# Fitting a minibinder to DinB, mutation by mutation

This site on the bacterial damage-inducible protein DinB poses a mixed chemical problem. One part is a helix rich in polar and charged side chains, which need partners when they give up water. The other presents aromatic rings, prolines, glycines and a methionine. An 87-residue minibinder has to span both. All structures here are predicted, and each effect comes from comparing computed interfaces, not from measurement.

Target sequence: MYHTVEEFLNHWDYESSETLKLLEGLTDASLPQPMYPGGRTLGRLAWHIAQTVPEMMNQTGLAVVGVDEHAPAPSTAAAIAQGYAVAAASLASEVQSKWTDASLVSTDPMYGFTWTKAESMTALISHQIHHRGQLTVLMRQAGLRVPGIYGPAQEEWAEFGMEPPAV

Starting binder: SPNISPSLRRRHLRRLRRDRRRLRRYRRRLRRRGEDSSDAPKMKATNKQLETREKLIDELEDPNKRFDQGLFRKLVYAIEVFFKQAQ

Predicted complex (target, then binder):
């Protein structure tokens, strides 16, 4: 739960920049990788992550831009990453300019519930992290290099001058 | 992309200064043991490996770059794992 705008903005900077690093690792050829036959693809999952930023947060009265929440997934990986980068920066700018710490206890109708703005921020972060976990698995199945999130990936330990630790 | 708050950045830089000092102390011990000791192969890391971590700290401290919170957390975690194993 966020008690201040500063807490959210610091956390959003961290989580959105890590998500963006993953999205920048996508290739056009990787986008069709499905979760399972007939299921959601890597490209549609990545686009869903990006679309949720304006889709969720604009229900709180913000005017986040960069991604059309109704558009189909782009055919290029670069367009997905660019859309996310713009939307993430737009959300931070909107929160910084329009909200104070006192705003965080005010409420909005959200998906049939009534949430505080702090709860909506928490839901956005949780949704992003959940789908980002799915994203990393699909990226590895598509043969892409996947940087570690929250800790080094196995192949990153050498970049720190270390061997991966035992289990 | 938005930058982290100045107060959070100052806290992270304090942590990096502490970890740089820990690495440099360990590197000094490594050099002393390597110069005069038959047990030099028993050290848990080379000077080159430890230097790599200090270079990453330099990258994080660069005032001309956006503070990379992801690299920060991974590096601090890796350094803690190293010193826990070196105890």
């Amino acid at each position: 739960m966020y008690h201040t705008v500063e807490e959210f903005l610091n956390h959003w900077d961290y989580e959105s920049s890590e998500t963006l690093k993953l999205l920048e690792g996508l290739t056009d050829a990787s986008l069709p990788q499905p979760m399972y036959p007939g299921g959601r693809t890597l490209g549609r999952l990545a686009w869903h992550i990006a679309q949720t930023v304006p889709e969720m947060m604009n229900q709180t009265g913000l005017a986040v831009v960069g991604v059309d929440e109704h558009a189909p997934a782009p055919s290029t990986a670069a367009a997905i990453a660019q859309g996310y980068a713009v939307a993430a920066a737009s959300l931070a700018s909107e929160v910084q300019s329009k909200w104070t710490d006192a705003s965080l206890v005010s409420t909005d109708p959200m998906y049939g519930f009534t949430w505080t703005k702090a709860e909506s921020m928490t839901a956005l972060i949780s949704h992003q992290i959940h789908h980002r976990g799915q994203l990393t698995v699909l990226m590895r199945q598509a043969g892409l290099r996947v940087p570690g999130i929250y800790g080094p990936a196995q192949e990153e330990w050498a970049e720190f001058g270390m061997e991966p630790p035992a289990v | 992309s938005p930058n982290i708050s100045p107060s959070l950045r100052r806290r992270h830089l304090r942590r990096l200064r502490r970890d740089r000092r820990r690495l440099r102390r360990y590197r000094r011990r490594l050099r002393r043991r390597g110069e005069d000791s038959s047990d030099a192969p028993k050290m848990k890391a080379t000077n080159k490996q430890l230097e790599t971590r200090e270079k990453l700290i330099d990258e994080l401290e660069d005032p001309n770059k956006r503070f990379d919170q992801g690299l920060f957390r991974k590096l601090v975690y890796a350094i803690e794992v190293f010193f826990k194993q070196a105890q």

Initially, the binder's Ser5, Arg66, Asp68 and Gln69 make polar contacts along the target helix between Glu6 and Lys21, while its second and third helices meet target Trp157, Phe160 and Met162. Each mutant is made from, and compared with, the template: the best design so far. All mutations are in the binder.

## T52I

With T52I, predicted affinity rises. Thr52, in helix 2, only grazes target Glu159, Phe160 and Gly161, whereas isoleucine rests against Phe160. A larger, wholly nonpolar side chain probably suits that ring better. Nearby contacts shift too, with binder Lys48 now reaching Phe160 and Gly161. This mutant becomes the template.

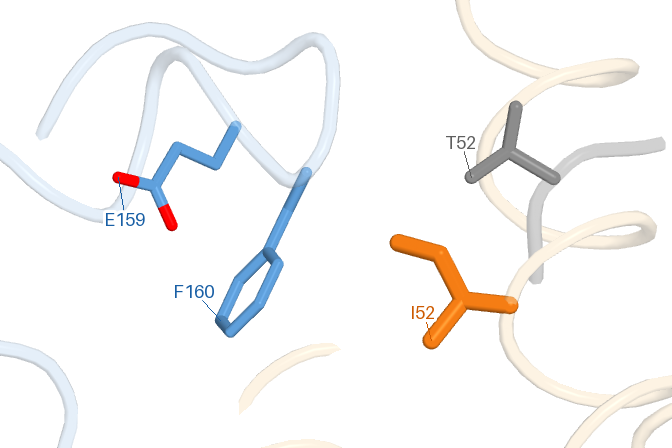
T52I beside target Glu159 and Phe160, with the old binder laid onto the new pose, the old side chain gray, the new orange and target residues blue. Dashes in these pictures mark polar contacts in a single prediction; the text counts only contacts that most of the models share.

## S5A, R73K and K74A

The mutant carrying S5A, R73K and K74A scores far below the template. Binder Ser5 normally hydrogen-bonds to target Glu6 and Asn10, and Arg73 lies against target Tyr14 and Tyr150. Lys74 forms a salt bridge with target Glu156 and a hydrogen bond to the Gly148 backbone. The mutant cannot be placed reliably. Losing polar groups to alanine is a plausible cause, but no single mutation can be blamed.

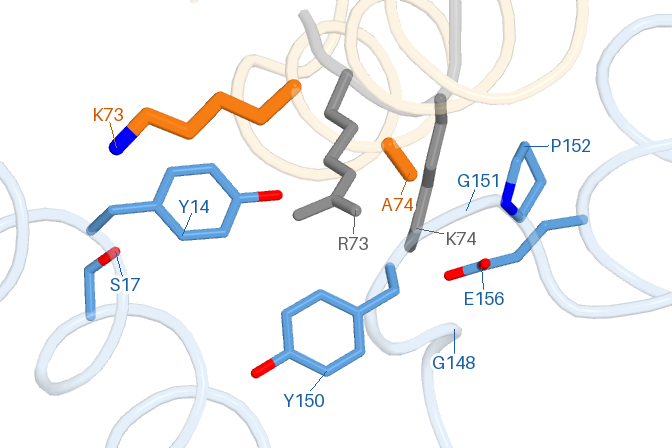
K74A and R73K with target residues including Tyr14, Gly148, Tyr150 and Glu156.

## G70A, L71Y and L75Y

Together, G70A, L71Y and L75Y in helix 3 make predicted affinity fall sharply. Both tyrosines touch target Phe160, as the leucines do, and Ala70 meets target Tyr14 and Glu18, which glycine hardly reaches. However, binder Asn3 and Ser5 lose hydrogen bonds to target Asp13 and Glu6, respectively. Added bulk may shift the whole binder.

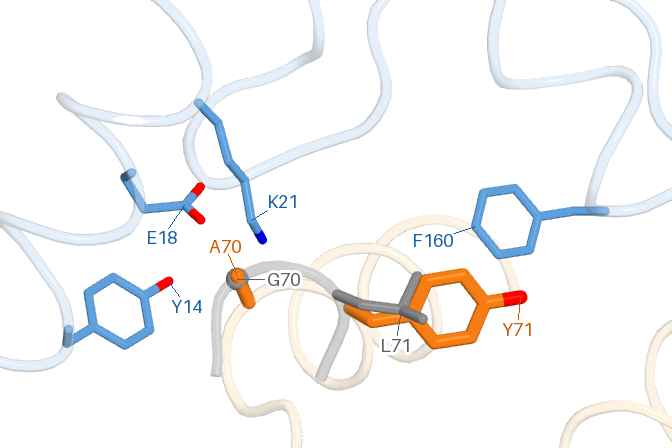
G70A and L71Y with target Tyr14, Glu18, Lys21 and Phe160.

## G70K, Y77L and F82L

Combining G70K, Y77L and F82L gives a mutant that scores far below the template. Binder Tyr77 ordinarily covers target Pro152 and Trp157, and Phe82 meets target Met162. Removing these rings while lengthening residue 70 could spoil the fit, though the new arrangement is too uncertain to tell.

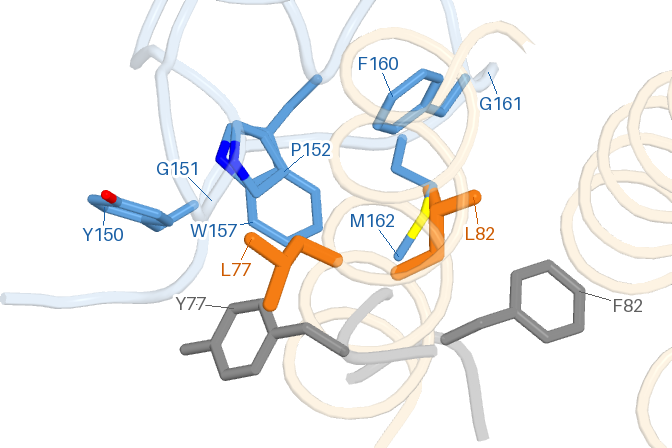
Y77L and F82L laid onto the template's pose, near target Pro152, Trp157 and Met162.

## F82Y

After F82Y alone, predicted affinity falls. Either ring contacts target Met162, but the surroundings rearrange: binder Lys48 leaves target Phe160 and Gly161 for Met162, and binder Gln49 loses its hydrogen bond to the Phe160 backbone. The added hydroxyl may be awkward to accommodate in this nonpolar patch.

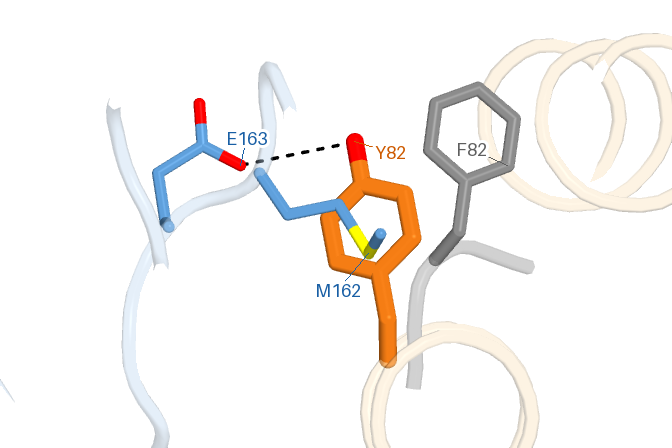
F82Y beside target Met162 and Glu163.

## L75R, A78D and F82H

With L75R, A78D and F82H, predicted affinity falls steeply. The original residues form a nonpolar stripe on helix 3, facing target Phe160, Trp157 and Met162, respectively. No dependable complex emerges for the mutant, plausibly because burying charged or polar groups there strips away their water without compensation.

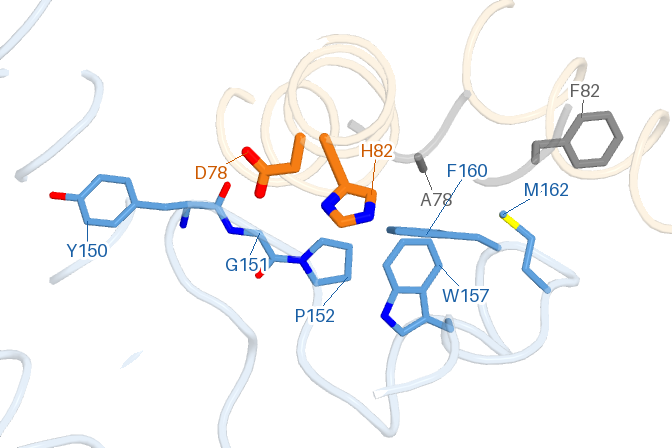
A78D and F82H laid onto the template's pose, near target Trp157, Phe160 and Met162.

## L75N

The L75N mutant scores below the template. Leucine sits against target Phe160, while asparagine scarcely reaches it. This isolated change suggests that position 75 needs enough hydrocarbon to cover the ring.

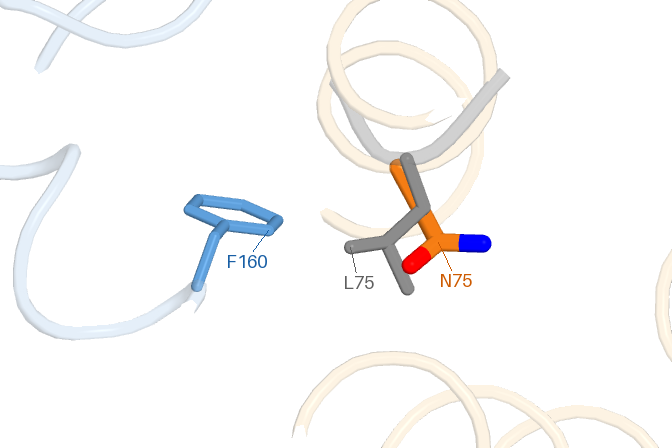
L75N beside target Phe160.

## R73E

Reversing a charge with R73E brings a large fall in predicted affinity. Arginine lies along target Tyr14 and Tyr150; with glutamate, the binder's placement is uncertain. A carboxylate may be unwelcome beside these rings, especially as the target helix already carries Asp13 and Glu18.

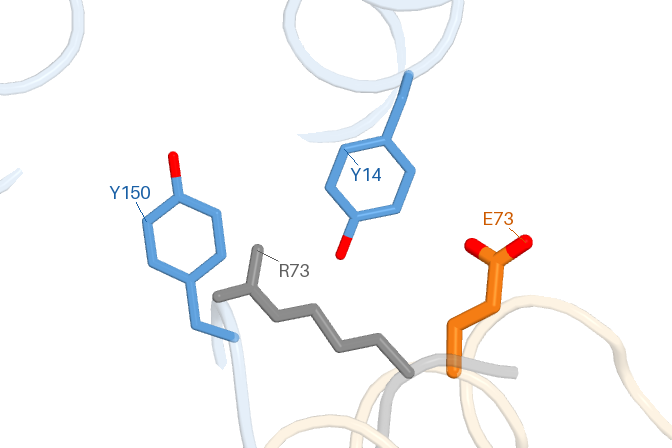
R73E with target Tyr14 and Tyr150.

## Y26L, Q49L and R73H

The Y26L, Q49L and R73H mutant scores above the template. In helix 2, Leu49 trades glutamine's hydrogen bond to the target Phe160 backbone for nonpolar contact with Phe160 and Met162. His73 keeps target Tyr14 but loses Tyr150, and residue 26 has no lasting target contact in either form. Leu49 is a tempting explanation, but its effect is not isolated. All three mutations pass into the new template.

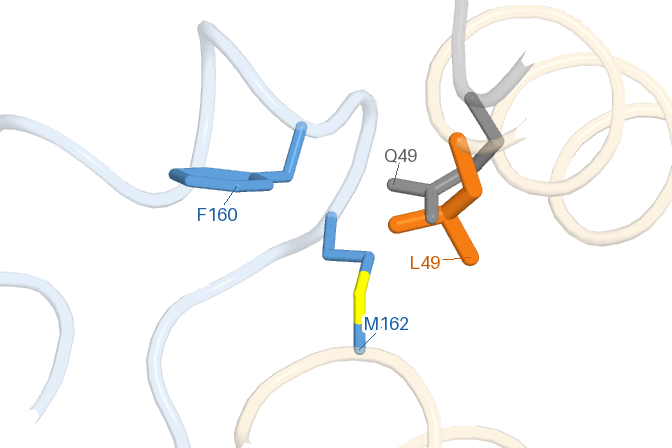
Q49L beside target Phe160 and Met162.

## N3D, G70N and Q85L

When N3D, G70N and Q85L are combined, predicted affinity falls a long way. Asn70 gains hydrogen bonds to target Glu18 and the Gly148 backbone, but binder Asp68 loses its salt bridge to target Lys21. Asp3 gives up asparagine's hydrogen bond to target Asp13, perhaps through charge repulsion, and residue 85 loses a marginal contact with target Met162. New hydrogen bonds need not repay what is lost elsewhere.

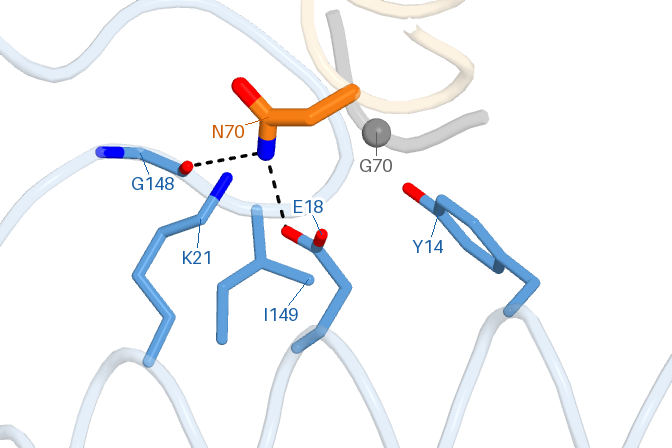
G70N with target residues including Glu18, Lys21 and Gly148.

## E35L

E35L leaves predicted affinity essentially unchanged. Neither side chain at this loop position engages the target consistently, and the template keeps glutamate.

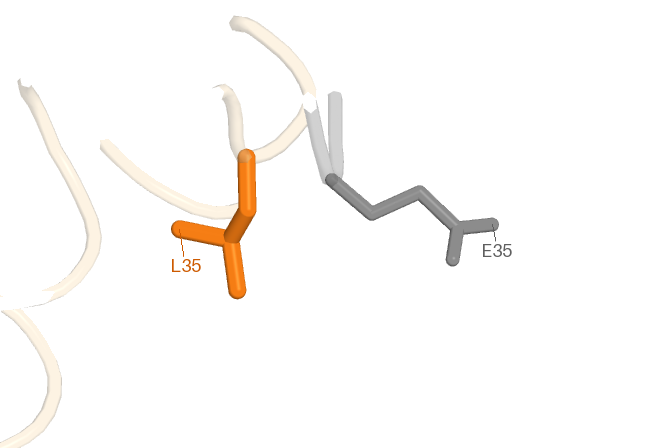
E35L, with no target residue close enough to draw.

## E59Q

The E59Q mutant scores about level with the template. This helix 2 residue has no steady target partner, charged or neutral, and the mutation is not kept.

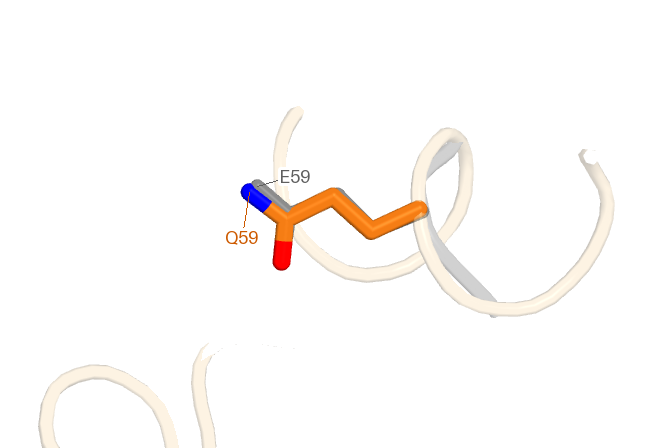
E59Q, with no target residue in drawing range.

## S5N, G70Y and L75Y

With S5N, G70Y and L75Y, the mutant scores far below the template. Asn5 retains target Glu6 but loses Asn10, and Tyr75 only brushes target Phe160. Tyr70 reaches target Glu18, Lys21 and Gly148, while the salt bridge from binder Asp68 disappears again. Every replacement of Gly70 so far accompanies a large fall, suggesting limited room, although none is tested alone.

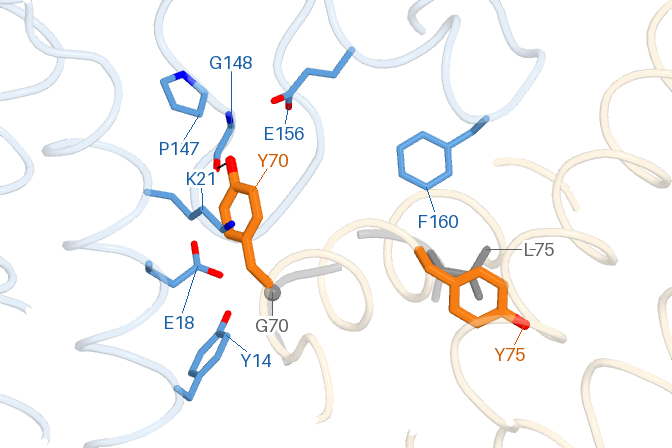
G70Y and L75Y with target residues including Glu18, Lys21, Gly148 and Phe160.

## A86L

After A86L, predicted affinity holds roughly steady. Neither residue makes lasting target contact from this end of helix 3. Binder Val81 loses touch with target Met162 at no evident cost, and the template stays as it is.

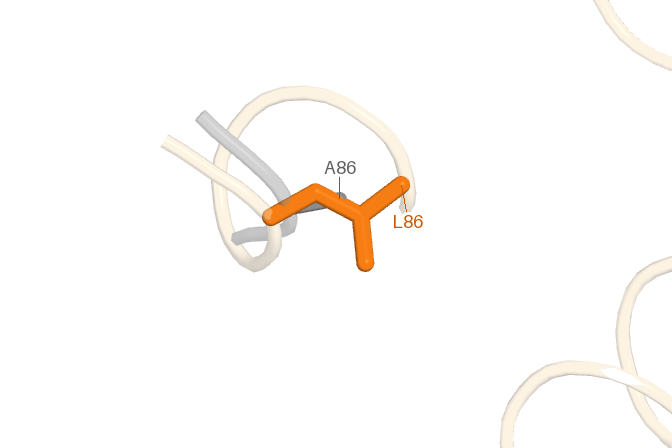
A86L, with no target residue near enough to show.

## A45I

The A45I mutant scores below the template. Ala45, in helix 2, skims target Phe160, Gly161 and Met162. Isoleucine makes fuller contact with Met162, while binder Lys48 loses Gly161. Crowding is possible, but these contacts do not clearly explain the fall.

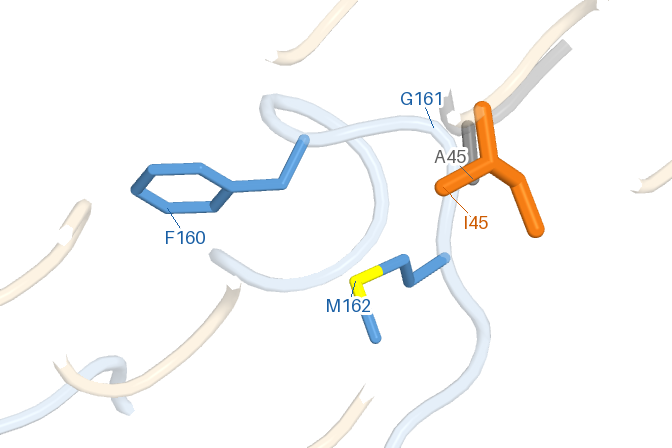
A45I beside target Phe160, Gly161 and Met162.

## F72Y, V76T and A86L

F72Y, V76T and A86L together make little difference to predicted affinity. These helix 3 positions lack steady target contacts before and after, which probably explains why hydroxyl groups are tolerated at 72 and 76. None is carried forward.

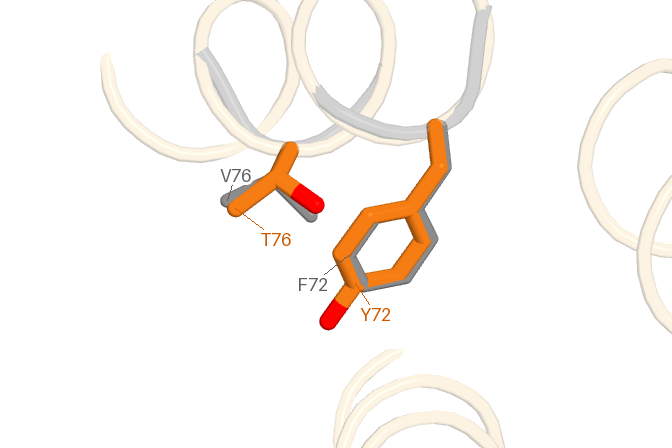
F72Y and V76T, with no target residue close enough to draw.

## R53S, F72Y and A86L

The R53S, F72Y and A86L mutant scores about the same as the template, which is retained. Binder Arg53 hydrogen-bonds to the target backbone in the starting design, but has no steady target partner in the current template. Serine has none either, and positions 72 and 86 remain uninvolved.

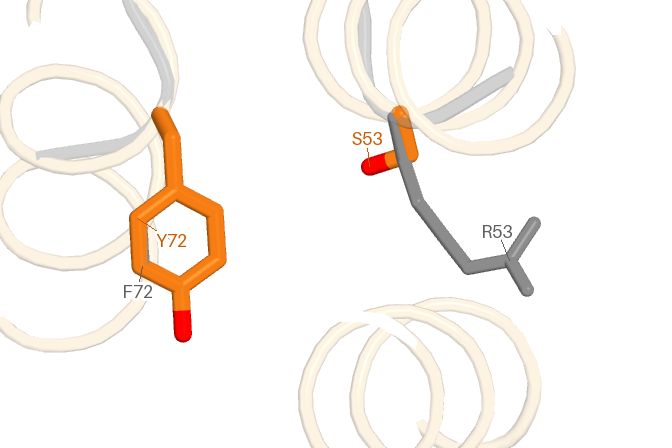
R53S and F72Y, with no target residue in drawing range.

## What DinB wants from a binder

The best design carries Y26L, Q49L, T52I and R73H. It scores far above the start, and its interface is predicted with confidence.

Final binder: SPNISPSLRRRHLRRLRRDRRRLRRLRRRLRRRGEDSSDAPKMKATNKLLEIREKLIDELEDPNKRFDQGLFHKLVYAIEVFFKQAQ

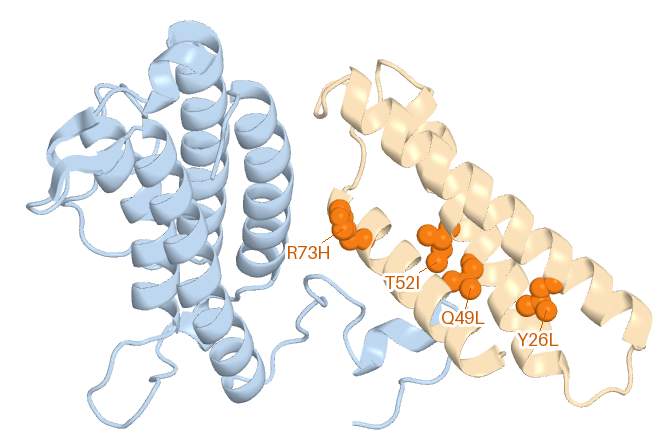
The final complex, with the target pale blue, the binder pale orange and the side chains changed from the start as orange spheres.

The predictions favor a closely fitted nonpolar surface against target Trp157, Phe160 and Met162. Binder Leu49, Ile52, Leu71 and Leu75 gather around Phe160, while Tyr77, Ala78, Val81 and Phe82 extend the cover over Trp157 and Met162. Single mutations support isoleucine over threonine at 52, leucine over asparagine at 75 and phenylalanine over tyrosine at 82. Extra hydrocarbon is not always rewarded: it lowers predicted affinity at 45 and does little at 35 or 86.

On the polar side, the predictions favor keeping binder Asn3, Ser5 and Gln69 as hydrogen-bond partners for the target helix. Binder Arg66, Asp68 and Lys74 supply salt bridges to target Asp13, Lys21 and Glu156, respectively, though none of these residues is tested individually. Position 73 accepts arginine or histidine against target Tyr14. The changes to avoid are glutamate at 73, charged or polar groups in the nonpolar stripe of helix 3 and, judging only from combined mutations, anything larger than glycine at 70.